Researcher: What surface does this 77-residue minibinder cover on its target, a nuclear transport factor 2 family protein?

The target sequence is MTVAEHTTGRFPAEAAVARYFAAIAGRDALAWAENFAADGRSEDPVGGEPVVGREALRAFQQGIFDAFPVMSLRPVTHYYGGHQAAVTWTGHVEADGRGADFDGVNTYEVGADGLIIRQKAFWDMAGVQQQLSQA

The starting binder is MSEPEKRARAVLAEGEKVLRKLRRSPTKETVGTRWLVVIRLLQKVAKELEGKGYEELEREIRRAIRELEEAFEAHIQ

In silico complex, binder last:
Amino acid sequence: MTVAEHTTGRFPAEAAVARYFAAIAGRDALAWAENFAADGRSEDPVGGEPVVGREALRAFQQGIFDAFPVMSLRPVTHYYGGHQAAVTWTGHVEADGRGADFDGVNTYEVGADGLIIRQKAFWDMAGVQQQLSQA
Amino acid sequence: MSEPEKRARAVLAEGEKVLRKLRRSPTKETVGTRWLVVIRLLQKVAKELEGKGYEELEREIRRAIRELEEAFEAHIQ
Repeated sequence: MTVAEHTTGRFPAEAAVARYFAAIAGRDALAWAENFAADGRSEDPVGGEPVVGREALRAFQQGIFDAFPVMSLRPVTHYYGGHQAAVTWTGHVEADGRGADFDGVNTYEVGADGLIIRQKAFWDMAGVQQQLSQA
Repeated sequence: MSEPEKRARAVLAEGEKVLRKLRRSPTKETVGTRWLVVIRLLQKVAKELEGKGYEELEREIRRAIRELEEAFEAHIQ
């Protein structure tokens, strides 16, 4: 399945979701952050302090890329309603010869301009750290 | 101060900020992904210093990692 088949305008949030994952795949923190509204926010994982605003978002995502030379996040199932989406995903990270596999759910609220107002990620950070600490 | 030492000191400062947040906060959600990232960056900068005569700074970094891990485990209880 191609990105074009999922992003061709059937649902308002489709393009923003596609850009979100494409920017991660390209390791492009600037493109990732510019996909958010000017005061957009990311809560990752849910329960942490939100990261708010494009400059903070870019630095946050760049920090993740800097920490994990290998990182992939692959969307699996997409659910859309109104200007919102919920997307399940699988993830893999590697650093210093260690790796972790995990999965989670992202939710998105997208504005009329097609940019992300709020993104949330539900995943088990402690579990990922446990995998990365096993040598 | 050398470039590797500058990077290490910057990451140590970020680690201390995360640690203070963990110890002062009522919930684990406060630190979020920053906790995971700062530990990995501390490990990265420690590796950059290996064999270059920064043994005391390496010990500081290892201590910081231990404190971050211990504070997180206590917090998620």

Modeller: It covers a largely nonpolar patch formed by the target's F60, I64, A67, F68, W123, M125 and L132, bordered by acidic D44, E49, D66 and D96. The binder lays its second helix across this patch, supported by the preceding loop and its other two helices. All structures and binding effects here are model predictions, and experiments might show otherwise.

Researcher: The first step changes the binder's T to A at position 30 and Q to R at position 43. Is it correct that this outperforms the start?

Modeller: Correct, it is predicted to, and both edits carry forward. In the loop, T30 has packing and a backbone hydrogen bond with target E49, whereas A30 only grazes that region. On helix 2, R43 turns a faint contact with target D96 into a salt bridge. That pairing may explain the gain, but this step cannot separate the edits.

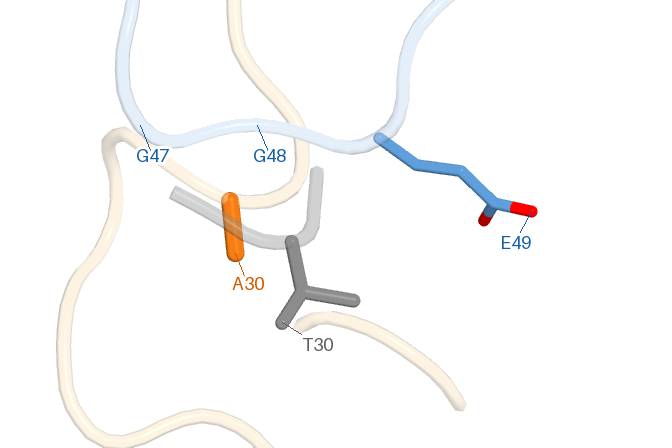
T to A at position 30, with the old side chain gray, the new one orange, and target G47, G48 and E49 blue. Each close-up shows one of several predicted models, with close polar atoms joined by dashes; the discussion ignores those that don't recur across predictions.

Researcher: Is R to A at position 40 expected to keep, gain or lose binding against the best design so far?

Modeller: It is expected to gain, and the edit stays. On helix 2, alanine retains contact with target A67 and F68, while giving up L132 and a hydrogen bond to Q129. A small nonpolar residue may suit this hydrophobic spot better than a long charged one. Elsewhere, binder A30 gains a backbone hydrogen bond to target E49, and binder R43 settles against target R98 despite their like charges.

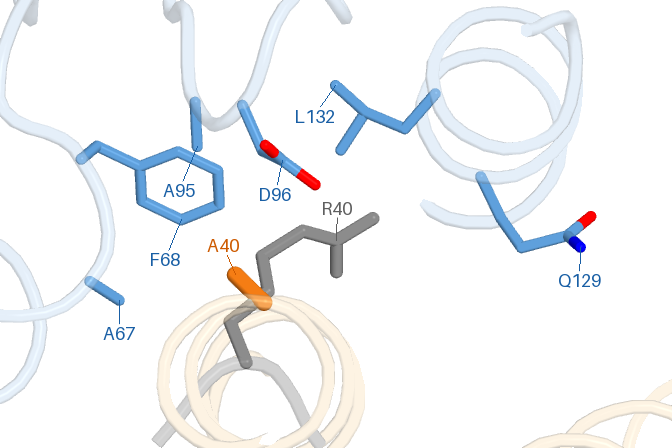
R to A at position 40, near target A67, F68, Q129 and L132.

Researcher: Estimate whether A to T at position 30, with F to W at position 72, improves, impairs or maintains binding.

Modeller: It likely impairs predicted binding, so neither is kept. Position 30 holds its backbone bond to target E49, though binder E29 loses contact with target G47. On helix 3, W72 meets target M125, A126 and Q129 as phenylalanine does, and adds a hydrogen bond to Q129. The contacts do not show which edit is responsible.

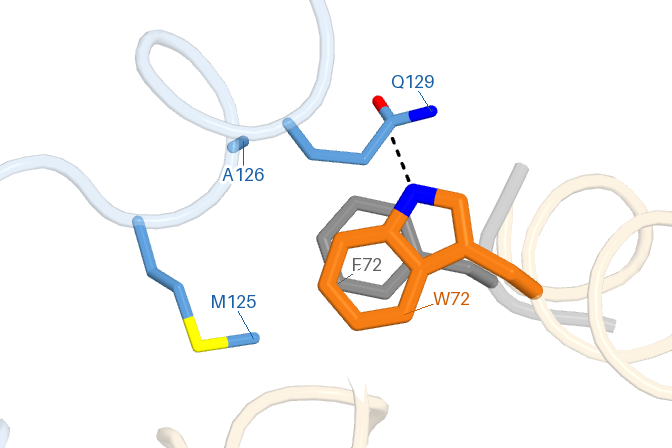
F to W at position 72, beside target M125, A126 and Q129.

Researcher: What would you expect L to K at position 41 to do to binding strength?

Modeller: I would expect it to weaken binding, so leucine stays. L41 on helix 2 rests against target D66 and A67, which lysine hardly reaches. Binder K44 also loses its hydrogen bond to the D66 backbone. Nonpolar packing seems more useful here than a positive charge near the aspartate.

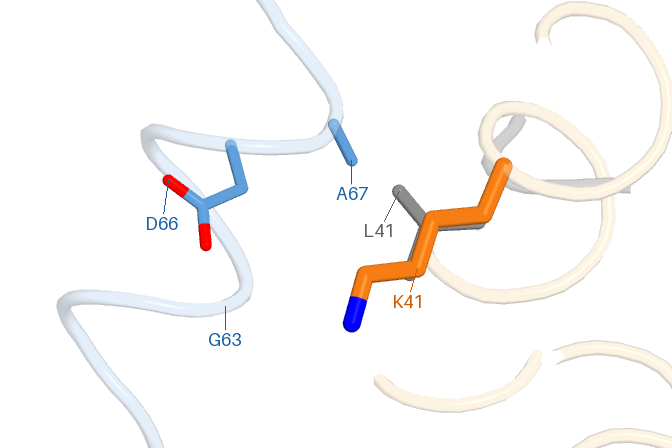
L to K at position 41, near target G63, D66 and A67.

Researcher: Is it correct that K to M at position 44, with E to L at position 69, outperforms the best design so far?

Modeller: No, it is predicted to underperform by a wide margin, and both are dropped. Beforehand, K44 on helix 2 bonds to the backbone of target D66, while E69 on helix 3 has no consistent partner. The variant cannot be placed reliably on the target, so the cause remains uncertain.

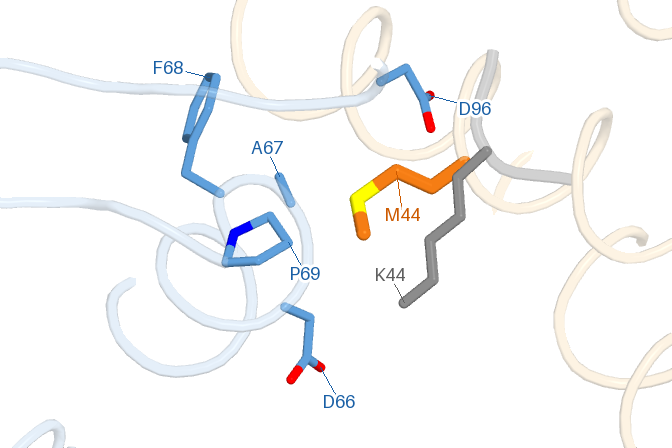
K to M at position 44, with target D66, A67, F68 and D96.

Researcher: Should R to Q at position 43 keep, gain or lose binding?

Modeller: It is predicted to lose binding, so arginine remains. R43 lies along target R98, while the shorter glutamine only brushes it. This reversal isolates one of the first step's edits and supports a contribution from arginine, perhaps through its reach and its charge near target D96.

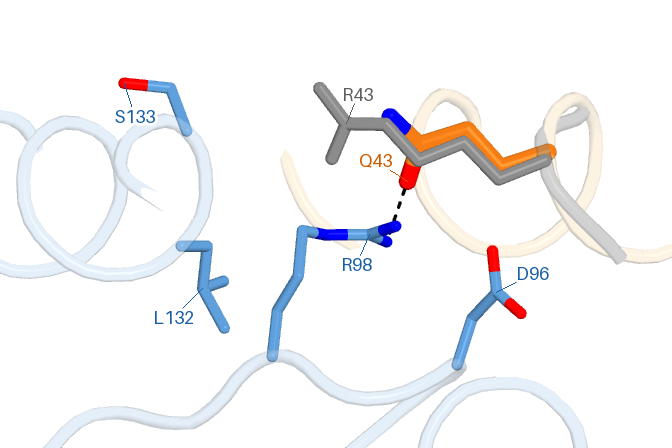
R to Q at position 43, near target D96, R98, L132 and S133.

Researcher: Does R to F at position 43 improve, impair or maintain binding?

Modeller: It greatly impairs modelled binding and is discarded. Arginine's contact with target R98 gives way to a complex with no dependable arrangement. A rigid, uncharged ring may be a poor match for this charged edge, though there are no trustworthy new contacts to confirm that.

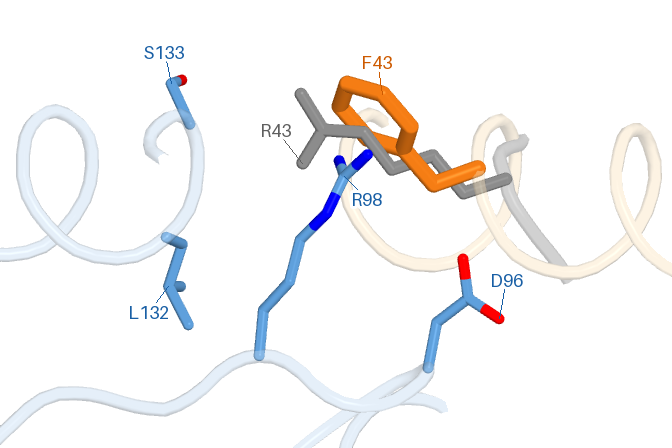
R to F at position 43, with target D96, R98, L132 and S133.

Researcher: What, if anything, should W to N at position 35 do to binding?

Modeller: Probably nothing, as predicted binding is about level, and tryptophan stays. W35 on helix 2 leans on target Q129, which asparagine scarcely touches. Since that loss has no clear cost, the large ring appears to offer little net benefit.

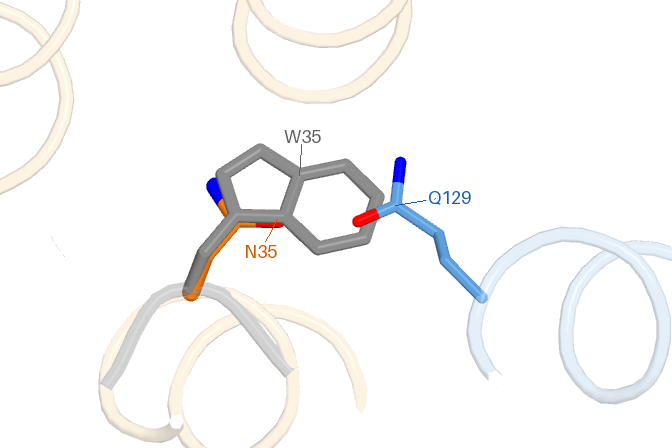
W to N at position 35, beside target Q129.

Researcher: Would it be correct to say G to Y at position 32 outperforms the best design so far?

Modeller: No, it is predicted to do far worse, so glycine stays. This loop residue sits in light contact with target D44, P45 and M125, and with tyrosine no convincing bound position emerges. There may be no room for a ring, or the loop may need a backbone shape that glycine adopts more easily.

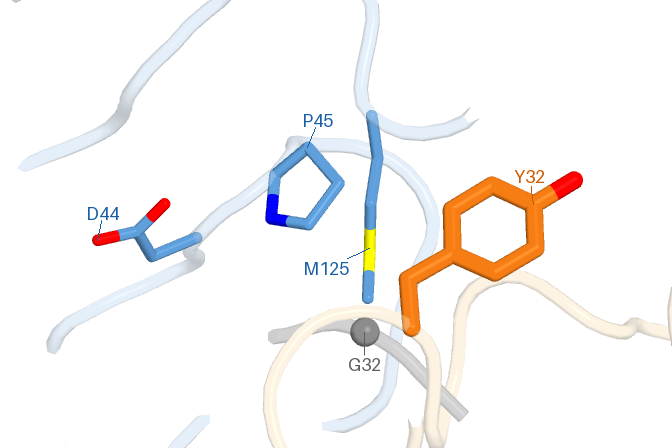
G to Y at position 32, with target D44, P45 and M125.

Researcher: Is R to E at position 43 likely to keep, gain or lose binding?

Modeller: It is predicted to lose a great deal and is rejected. Glutamate does replace the like-charge contact with a salt bridge to target R98, and binder W35, L36 and I39 gain packing. However, binder V37 and A40 lose target A67, and binder F72 loses target Q129. Repulsion from target D96 might shift the helix, so an attractive charge pair needs judging together with its neighbours.

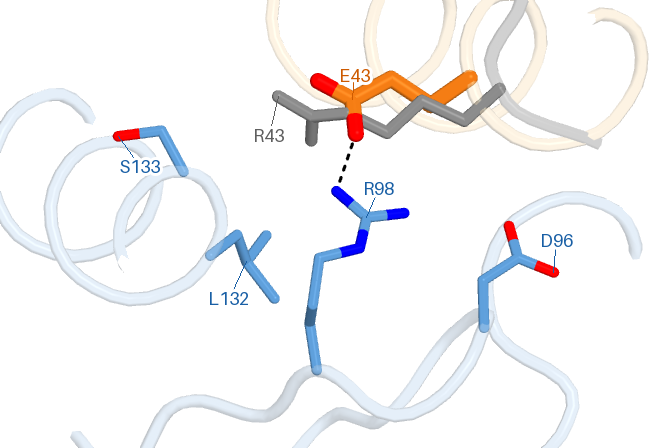
R to E at position 43, near target D96, R98, L132 and S133.

Researcher: Estimate the effect on binding of F to R at position 72.

Modeller: It likely impairs computed binding, and phenylalanine is retained. Its ring covers target M125, A126 and Q129, whereas arginine only skims the first two. A flexible, charged side chain seems a poor substitute on this mostly nonpolar stretch of target helix.

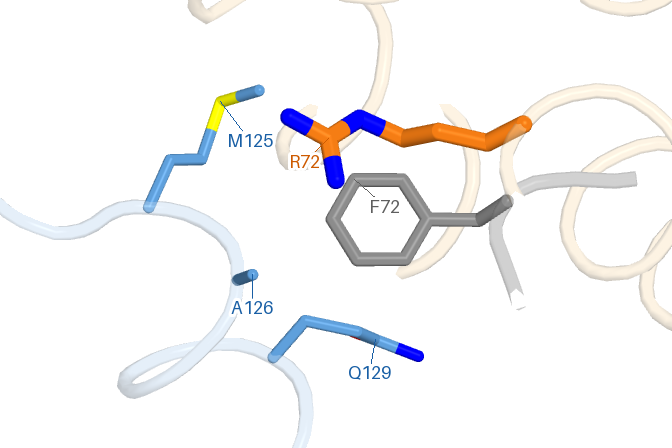
F to R at position 72, beside target M125, A126 and Q129.

Researcher: What would you expect from V to M at position 37 together with L to E at position 41?

Modeller: I would expect weaker binding, so neither carries forward. On helix 2, M37 meets the same target residues as valine: G63, I64 and A67. E41 loses leucine's packing, and the links from binder K44 to target D66 and binder K47 to target D96 disappear. Placing an acid beside D66 is a plausible cause, although methionine may contribute.

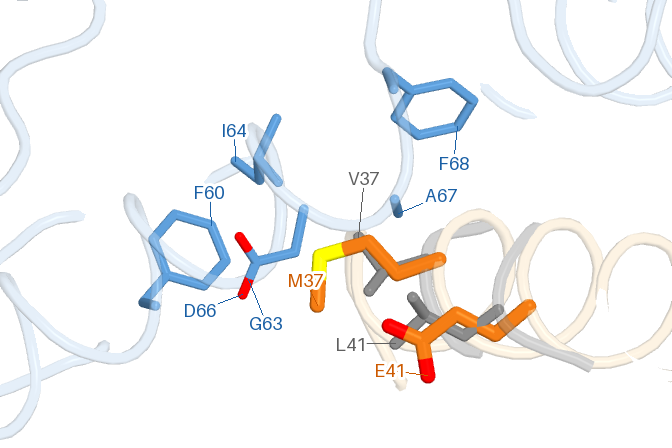
V to M at position 37 and L to E at position 41, near target G63, I64, D66 and A67.

Researcher: Is it correct that W to L at position 35 outperforms the best design so far?

Modeller: Correct, according to the prediction, and leucine is adopted. Tryptophan's packing against target Q129 is replaced by a light touch on M125, and binder K44 loses its bond to target D66. These contacts do not explain the gain. With asparagine about level, shrinking the residue seems insufficient, and leucine's nonpolar character or preference for helices may matter.

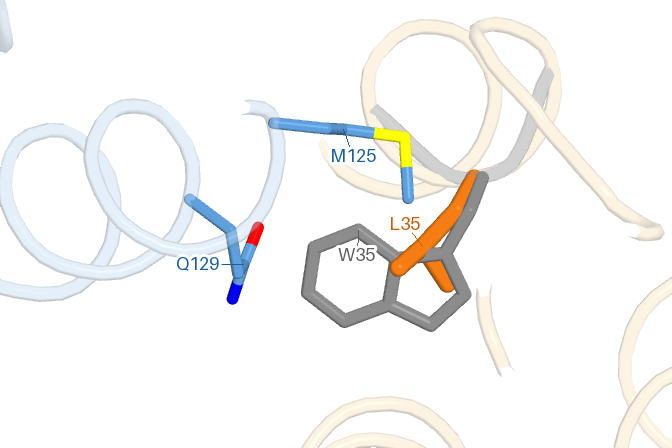
W to L at position 35, beside target M125 and Q129.

Researcher: Is K to Y at position 28 expected to keep, gain or lose binding?

Modeller: It is expected to gain, and the edit carries forward. In the binder's loop, lysine hardly meets target M125, while tyrosine rests on both M125 and A126. Covering that nonpolar surface apparently outweighs the losses: binder K21's packing and A30's backbone bond with target E49, and binder F72's contact with M125.

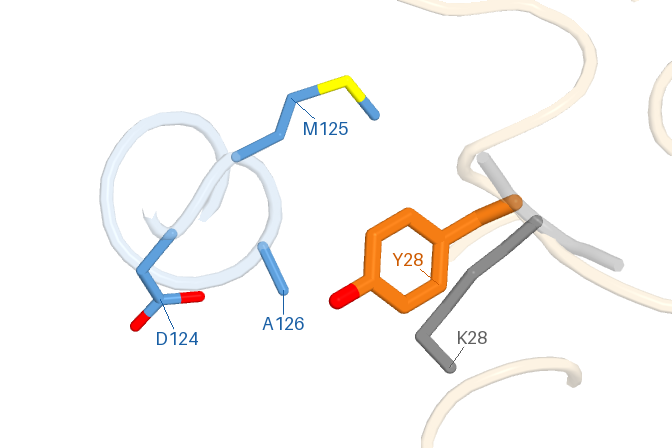
K to Y at position 28, near target D124, M125 and A126.

Researcher: Does E to D at position 16, with H to R at position 75, improve, impair or maintain binding?

Modeller: It likely maintains predicted binding, and the best design so far is unchanged. These positions, on helices 1 and 3 respectively, have no persistent target contact before or after, which fits the level result.

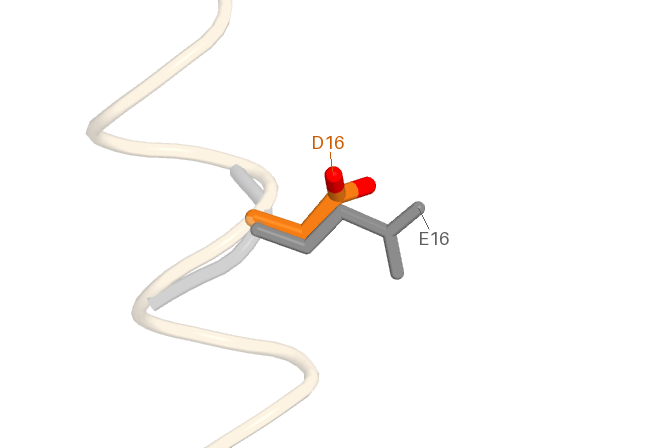
E to D at position 16, with no target residue close enough to draw.

Researcher: What should L to K at position 36, with K to Q at position 47, do to binding strength?

Modeller: They are predicted to weaken it sharply, and both helix 2 edits are dropped. L36 nestles among target W123, M125, V128 and Q129, and K47 forms a salt bridge with target D96. The variant has no reliable docking geometry. Burying a charge and removing a salt bridge could each hurt, but their shares are unknown.

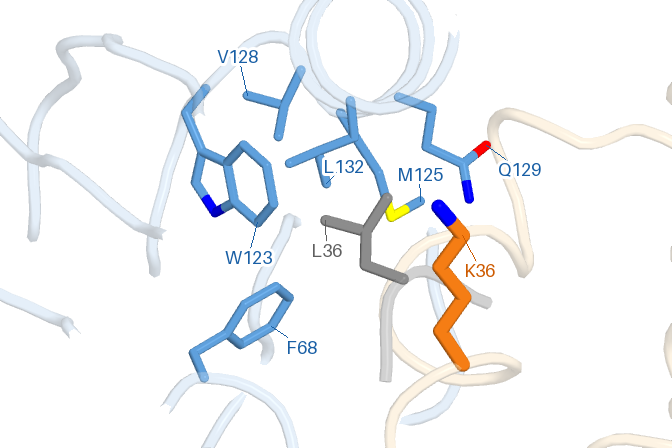
L to K at position 36, with target W123, M125, V128 and Q129.

Researcher: Is it correct that F to N at position 72 outperforms the best design so far?

Modeller: No, it is predicted to underperform, so phenylalanine stays. Asparagine preserves contact with target A126 and Q129 and adds a hydrogen bond to the A126 backbone, while binder L36 and I39 gain packing. The contacts alone do not explain the loss. Possibly the new bond fails to repay the cost of taking a polar group out of water.

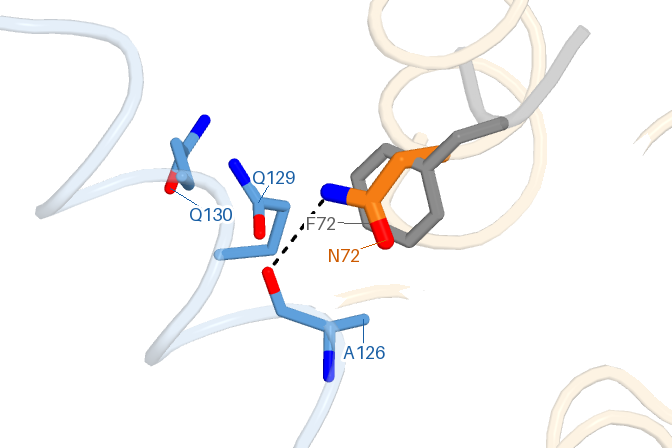
F to N at position 72, beside target A126, Q129 and Q130.

Researcher: Which design is best overall?

Modeller: The best predicted binder is MSEPEKRARAVLAEGEKVLRKLRRSPTYEAVGTRLLVVIALLRKVAKELEGKGYEELEREIRRAIRELEEAFEAHIQ

It differs from the start by Y28, A30, L35, A40 and R43. It is predicted to bind far better, and its interface is modelled with confidence.

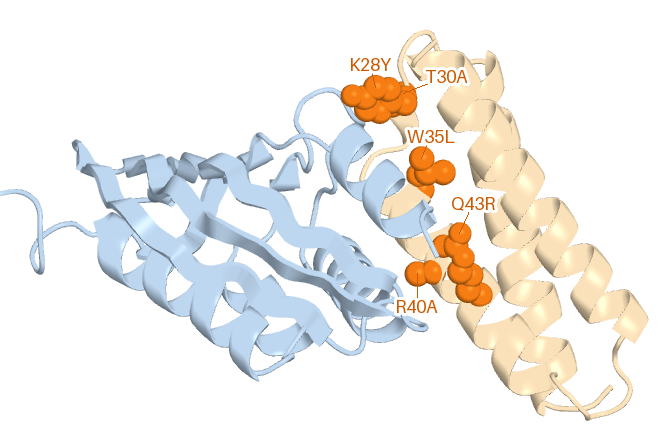
The final complex, with the target pale blue, the binder pale orange, and side chains that differ from the start as orange spheres.

Researcher: What does this target want from a binder?

Modeller: The predictions favor a nonpolar face on helix 2, with L36 against target W123, M125 and V128, and with V37, a small A40 and L41 around target A67. Leucine is preferred at binder position 35. The binder's aromatic Y28 and F72 flank this face, both meeting target A126.

Polar contacts secure the edges: binder K21 and K47 pair with target E49 and D96, while binder E29, T33 and K44 bond to the target backbone at G48, D44 and D66. Arginine is the best residue tried at binder position 43, even beside target R98.

The predictions favor keeping the binder's G32 and avoiding charge on its nonpolar face, glutamate or phenylalanine at position 43, and arginine or asparagine at position 72. An added hydrogen bond or salt bridge does not by itself mean better predicted binding.